# Designing a minibinder for a bacterial PIN domain-containing protein

The target was a bacterial PIN domain-containing protein: MAWAIDTCVLIDVLDDDPDHGRNSAALLSRKLKAGLVICPVTYIELAPAFNGSAALEEEFLAGLGVDWRQPWTWQDTAAAHRAWEAHIARCRARRALKRPIADVLIGAFARRFDGLVTRNASDFRQIFPSLPMTEPGRS

The starting design was this 80-residue minibinder: SERLRRKAAAILRARYLVMLMIFEEEGAISPETFERLRDAARETYRRSGDPAVLYDRILRDGREALSPEAFRRLRRRLRR

Predicted starting complex, target first:
């Protein structure tokens, strides 16, 4: 099994973020033995942080022990499809702003693993109430 | 380019920080040693931003502060 990592946690570590960098690195180090993965969408979202260099991005991910090669599956598409419809319906009923579809894709992928590592657990919980989640500084 | 070199140095810094966290959790280094090593790498990165300069500092500090076993693990994980 493994934990899926949201983009923000990886950026915290890459940038040595003054507010979040320590806690995000500590969380990754504690989850490393269980395994670390990213959704293909997360791989794509990271591209600007490396100026489009796949080589540098993959050096970073490999250096942190993150597996970026887990496949997207039709099961993930089906889960995301239903979660997106439910999310949009809830946003309309509550007059709330919708989350980016990338969050839906990442959350759907994470359901096949132990859970999701993110600083934005409340945002993901809106879409996936039962998804196990861990936030930096809350282990 | 210089931008790409600085990004490579940032990547090295990130990999090192995670290894230091692992060593601290294992008890291989004290919290004080963790902070000293982290702060040295931060300062080297800020001053130079060059991955070769940072790598040399990391190896020098690691040779002095880590057990031979932990140092071998560090070198293996930080190798390109």
């Amino acid at each position: 099994m493994a934990w899926a990592i949201d983009t923000c946690v990886l950026i915290d570590v890459l940038d040595d973020d003054p507010d979040h960098g320590r806690n995000s690195a500590a969380l990754l180090s504690r989850k490393l033995k269980a395994g670390l993965v990213i959704c293909p969408v997360t791989y794509i979202e990271l591209a600007p942080a490396f100026n489009g260099s796949a080589a540098l991005e993959e050096e970073f991910l490999a250096g942190l022990g993150v597996d970026w090669r887990q496949p997207w599956t039709w099961q993930d598409t089906a889960a995301a499809h239903r979660a997106w419809e439910a999310h949009i319906a809830r946003c309309r009923a509550r007059r709330a702003l919708k989350r980016p579809i990338a969050d839906v894709l990442i959350g759907a992928f994470a359901r096949r693993f132990d859970g999701l590592v993110t600083r934005n657990a409340s945002d993901f919980r809106q879409i996936f109430p039962s998804l196990p989640m861990t936030e930096p500084g809350r282990s | 380019s210089e931008r790409l070199r600085r990004k490579a140095a940032a990547i090295l810094r990130a990999r090192y920080l995670v290894m230091l966290m692992i060593f601290e959790e294992e008890g291989a280094i004290s919290p004080e040693t963790f902070e000293r090593l982290r702060d040295a790498a931060r300062e080297t990165y800020r001053r130079s931003g060059d991955p070769a300069v940072l790598y040399d500092r990391i190896l020098r500090d690691g040779r002095e502060a880590l057990s031979p076993e932990a140092f071998r693990r560090l070198r293996r994980r930080l190798r390109r």

Everything said here about structures and binding comes from computational prediction, not from measurement.

## The binder's first helix

Step 1 combined K7→N and R15→F, and was predicted to impair binding severely. In the starting design, the binder's K7 lay against target F50 and L56 and hydrogen-bonded to the backbone of A49. The binder's R15 formed a salt bridge with target E59 and touched G63. The variant could not be placed reliably on the target. Asparagine lacks lysine's long carbon chain and phenylalanine cannot form a salt bridge, so either mutation may have been responsible. The starting design remained the working design.

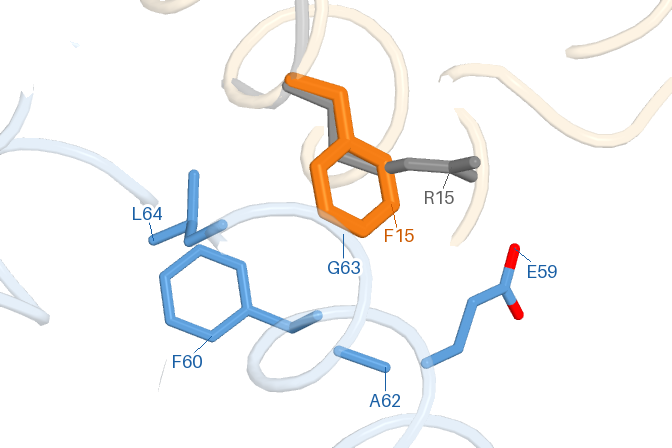
R15→F near target E59, F60 and G63, with the variant overlaid on the earlier pose and the old side chain in gray, the new in orange and target residues in blue. Only one of the repeated predictions is pictured each time, with dashes for its possible hydrogen bonds; the description keeps to bonds found in a majority of the models.

Step 2, K7→I with F23→L, was computed to be favorable. The binder's I7 gave up the hydrogen bond to target A49 but still rested on F50 and L56. Position 23 had no lasting contact with the target before or after, while the binder's V18 and I22 loosened their contacts with target L64 and S29, respectively. A nonpolar side chain plausibly suited the F50 and L56 surface better than a charged one, although the gain could not be assigned to either mutation alone. Both were carried into the working design.

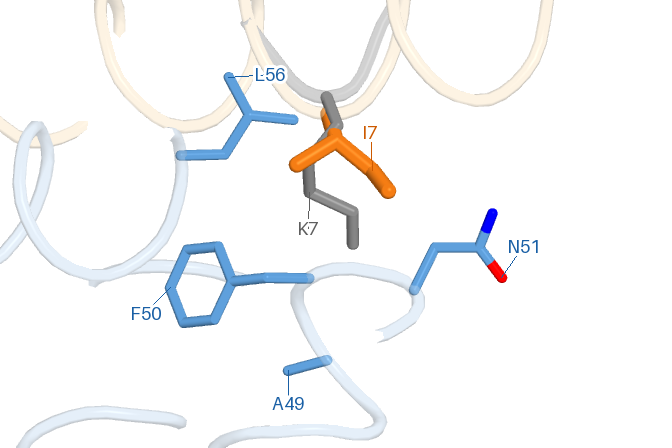
K7→I beside target A49, F50, N51 and L56.

In step 3, V18→G made the modelled interaction much weaker. The binder's V18 had only grazed target V13, A25, S29 and L64, yet without it no convincing complex emerged. Such light contacts hardly explained the loss. Glycine's flexibility may have destabilized the first helix, and removing the side chain may also have left a gap. Valine was retained.

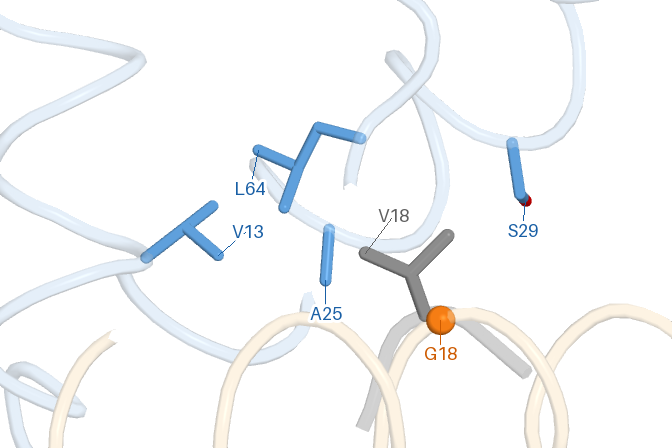
V18→G near target V13, A25, S29 and L64, with the variant superimposed on the earlier pose.

The mutation in step 4 was M21→A, which was predicted to improve binding. The binder's methionine had touched target R22, A25 and A26, and alanine kept only A25 and A26. Nearby, the binder's L17 gained contact with target V13 and D16, and its V18 settled against A25. The smaller side chain probably let the helix sit more snugly. An unfavorable approach between binder R38 and target R22, both positive, also disappeared, as did the salt bridge from binder R15 to target E59. A21 joined the working design.

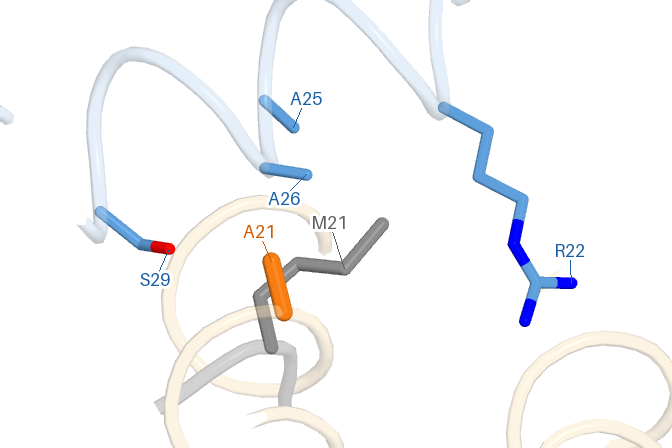
M21→A facing target R22, A25, A26 and S29.

## The target surface around D16 and R22

Step 5 introduced E25→Q and F34→N, leaving predicted binding about the same. The binder's E25 had rested against target R30, whereas Q25 hydrogen-bonded to S29 and the backbone of A26. Binder N34 lay against target R22 as phenylalanine had, and the backbone of binder P31 gained a hydrogen bond to that arginine. However, the binder's L17 and A21 both lost touch with target A25. New polar contacts may have been offset by poorer packing, and neither mutation was kept.

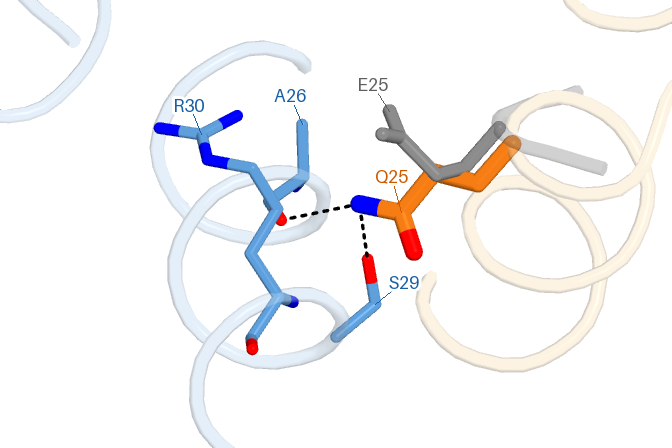
E25→Q next to target A26, S29 and R30.

L17→R, in step 6, was computed to be strongly unfavorable. The binder's leucine had nestled among target V13, D16, G21 and A25. Arginine still touched A25, formed a salt bridge with D16 and hydrogen-bonded to the backbone of G21, but it no longer covered V13. The binder's V18 and A21 also came away from target A25. This site apparently needed a close nonpolar fit more than a partner for the nearby charge, so leucine stayed.

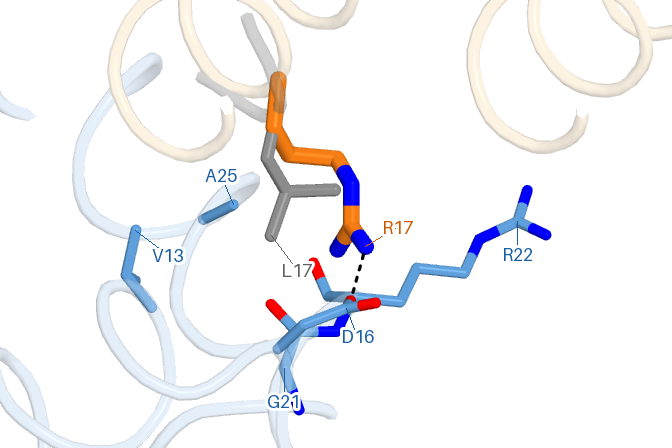
L17→R among target V13, D16, G21, R22 and A25.

With L4→M and R13→K in step 7, the design was inferior by the score. The binder's M4 kept leucine's contact with target L56 and also reached N51. The binder's R13 had lain against target D16 while hydrogen-bonding to the backbone of L14 and D15, and lysine replaced all this with a salt bridge to D16. Binder L17 also lost contact with target V13 and D16. Arginine's broad guanidinium group can bridge neighboring backbone oxygens, which may have mattered, but the mutations were not tested separately. Both were discarded.

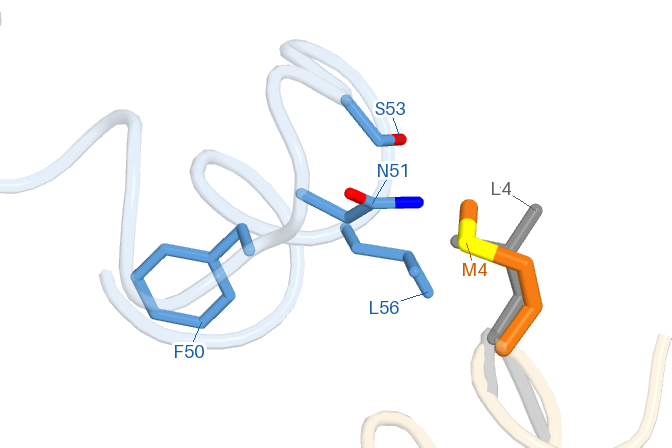
L4→M near target F50, N51, S53 and L56.

Step 8 paired I11→F with L17→N, and the modelled interaction became far weaker. The binder's I11 had fitted against target F50, L56, E59 and F60, whereas phenylalanine touched only E59 and F60. Binder N17 hydrogen-bonded to target D16 but lost leucine's packing. Nonpolar contact thus deteriorated at both positions, and either could account for the result. The working design was unchanged.

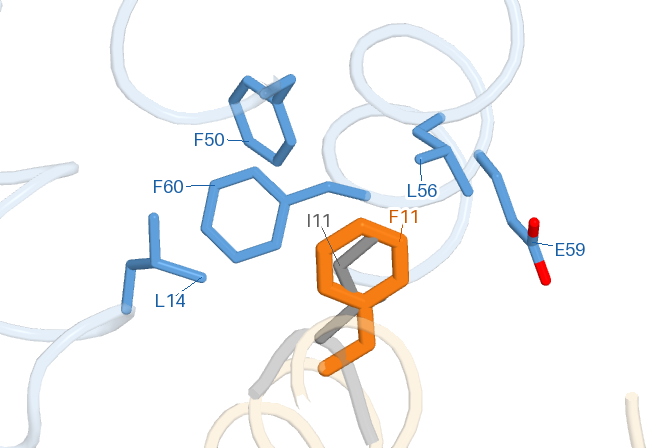
I11→F beside target L14, F50, L56, E59 and F60.

A large loss of binding was predicted for step 9, which made L17→K and E24→D. Like arginine before it, the binder's K17 paired with target D16 and touched A25 while abandoning V13. The binder's E24 had formed a salt bridge with target R22, which the shorter aspartate did not maintain. The result was consistent with a need for nonpolar character at position 17, though D24 may have contributed. Neither mutation was adopted.

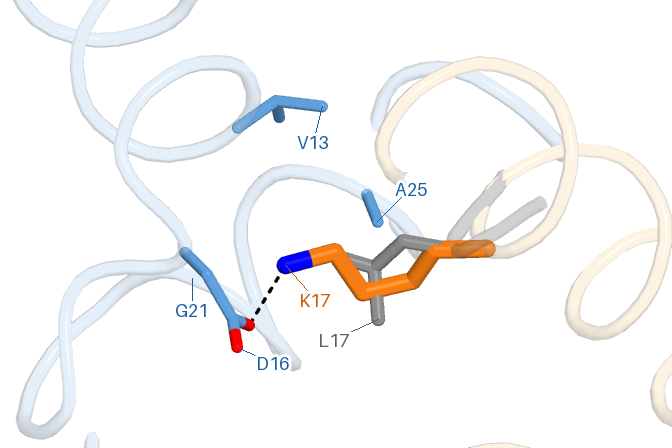
L17→K near target V13, D16, G21 and A25.

## The binder's second helix and the flanking contacts

In step 10, E35→F and R38→V gave a design that was far inferior by the score. The binder's E35 had formed a salt bridge with target R22. The binder's R38 had lain against target R22 and D16, forming a salt bridge with D16 and a hydrogen bond to the backbone of D17. After the mutations, F35 touched target A26 instead, and V38 had no persistent partner. The binder shifted position, and its I11 lost contact with target F50. The charged pair probably helped to hold the binder's orientation, so its removal was felt across the interface. E35 and R38 remained in the working design.

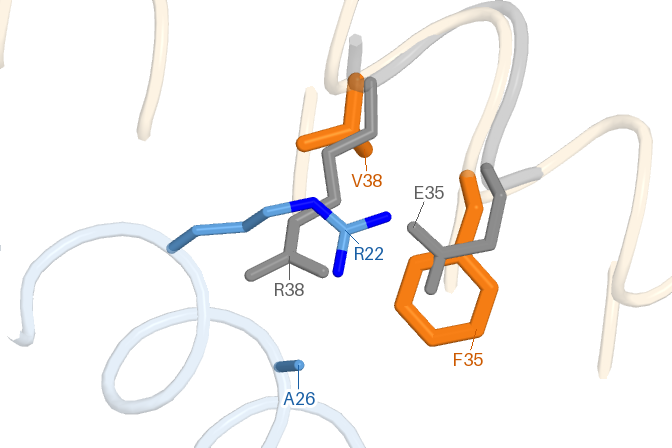
R38→V and E35→F near target R22 and A26, with the old binder superimposed on the new pose.

Step 11 brought R3→L and F34→Q, which were computed to be roughly neutral. The binder's L3 touched target N51 just as arginine had. Binder Q34 stayed against target R22 and added a hydrogen bond to it, while binder L17 lost contact with target V13 and A25. Together with step 5, this suggested that position 34 did not require an aromatic ring. The mutations were not carried forward.

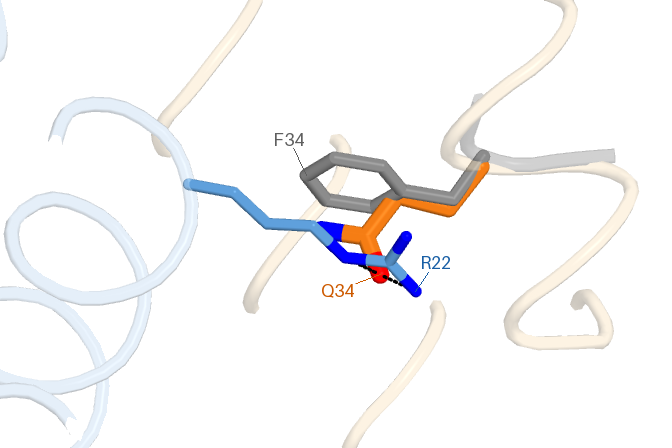
F34→Q against target R22.

Step 12 tested R13→H alone, and it was predicted to impair binding. The binder's histidine touched and hydrogen-bonded to target D16, but arginine's bonds to the backbone of target L14 and D15 were gone. Binder R42 also lost its hydrogen bond to the backbone of target D16. Histidine is shorter and usually uncharged, and, like lysine in step 7, it seemed unable to take over arginine's hold on the backbone. R13 was kept.

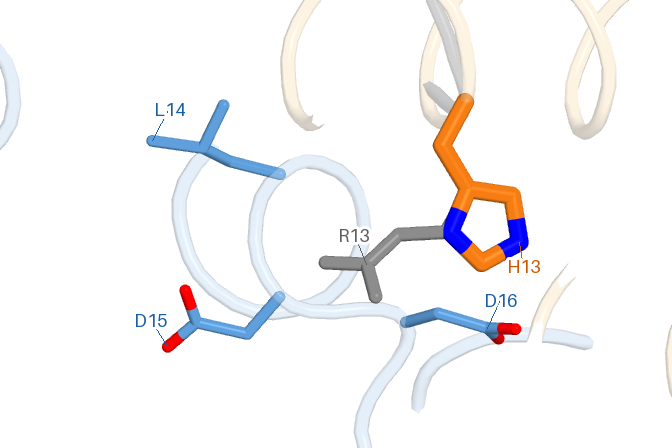
R13→H beside target L14, D15 and D16.

After E24→V in step 13, the modelled interaction was essentially as strong as before. The binder lost its salt bridge from E24 to target R22, and valine made no regular contact in its place. Binder V18 exchanged its contact with target A25 for one with L64. The salt bridge therefore appeared dispensable, which made L17→K the likelier cause of the loss in step 9. With nothing gained, the working design kept E24.

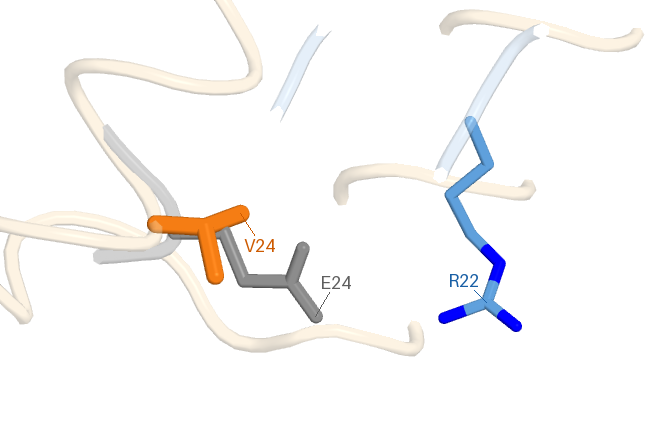
E24→V near target R22.

## The target surface around F50, L56 and F60

Step 14, I7→S with A14→L, was predicted to impair binding greatly. The binder's I7 had covered target F50 and L56, and its A14 had sat against target V13 and F60. No dependable binding arrangement was found for the variant. Serine may have been too small and polar for its site, or leucine too bulky for a space that alanine filled. The two effects could not be separated, and both mutations were dropped.

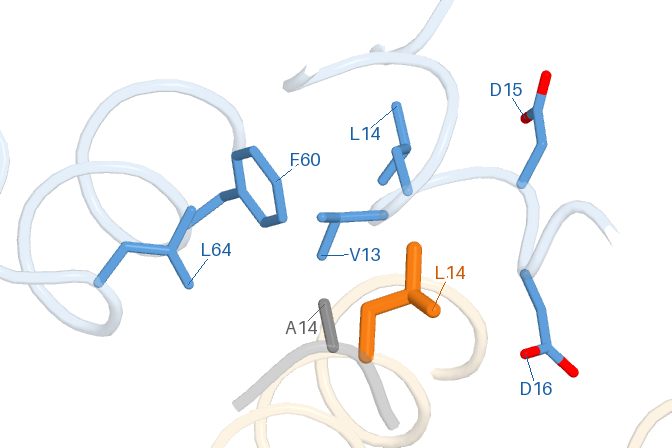
A14→L among target V13, L14, D16, F60 and L64.

The combination of A8→V and R13→E in step 15 was computed to be highly unfavorable. The binder's A8 had only brushed target L56, whereas its R13 had bonded to the backbone of target L14 and D15. Again the model of the complex was too uncertain to interpret. Glutamate cannot donate those hydrogen bonds and would probably be repelled by target D15 and D16. Valine, which favors helices less than alanine does, may have added to the cost. The working design stood.

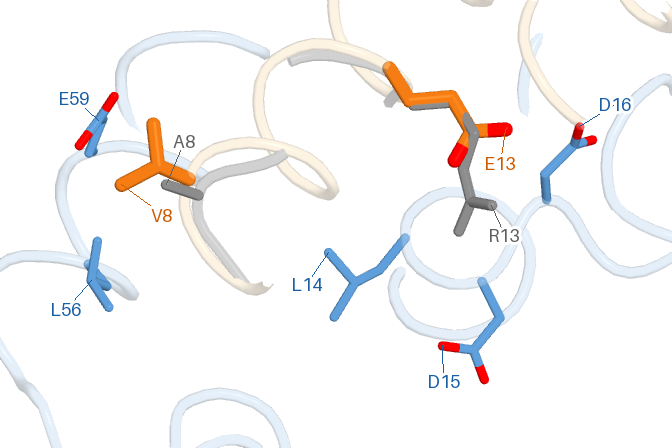
R13→E and A8→V near target L14, D15, D16, L56 and E59, with the variant overlaid on the earlier pose.

For I7→L in step 16, predicted binding scarcely changed. Leucine lay on target F50 and L56 as isoleucine had, although binder L4 lost its contact with L56. This surface seemed to accept either branched nonpolar side chain, and I7 was retained.

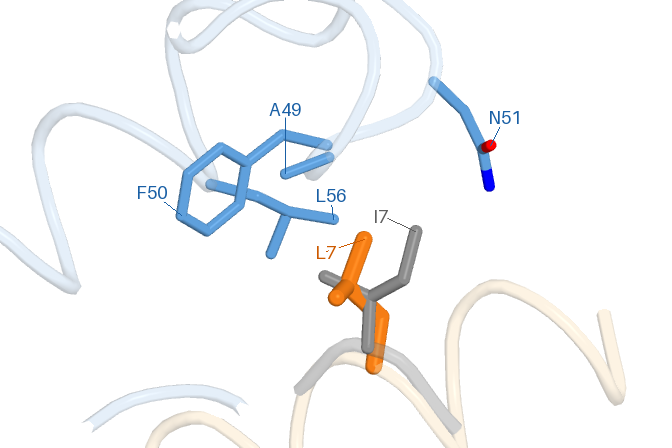
I7→L beside target A49, F50, N51 and L56.

## The interface as a whole

The best design carried K7→I and F23→L from step 2 and M21→A from step 4. It was far superior to the starting design by the score, and its interface was predicted with confidence.

Its sequence was: SERLRRIAAAILRARYLVMLAILEEEGAISPETFERLRDAARETYRRSGDPAVLYDRILRDGREALSPEAFRRLRRRLRR

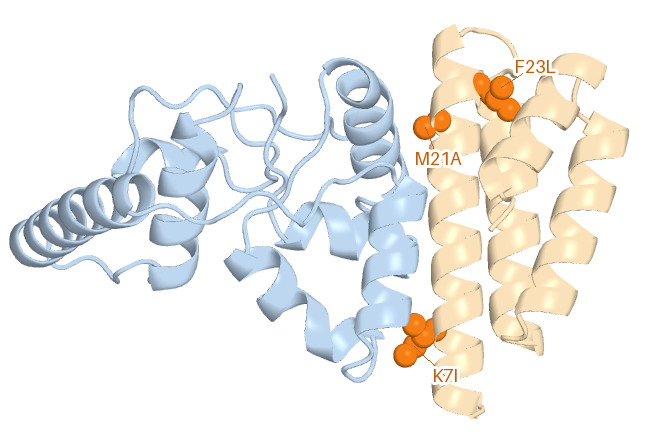
The final complex, with the target in pale blue, the binder in pale orange and the side chains that differ from the start as orange spheres.

The predictions favored a first helix with a closely fitting nonpolar face. On the binder, this meant isoleucine or leucine at position 7 against target F50 and L56, leucine at 17 against target V13 and A25, valine over glycine at 18, and a small alanine at 21 facing target A25 and A26. The binder's I11 and A14, both against target F60, also looked worth preserving, although they were changed only alongside other residues.

Among the binder's polar residues, the predictions favored arginine at 13 to hold the backbone of target L14 and D15, and the pair E35 and R38 to meet target R22 and D16. Binder positions 3, 24, 25 and 34 appeared more tolerant.

The clearest things to avoid, by these predictions, were a polar or charged residue at binder position 17, glycine at 18 and replacement of R13. Short polar residues at 7 and extra bulk at 11 or 14 were also suspect, on the evidence of paired mutations. Throughout, a new salt bridge or hydrogen bond brought no predicted gain when it came at the expense of close packing.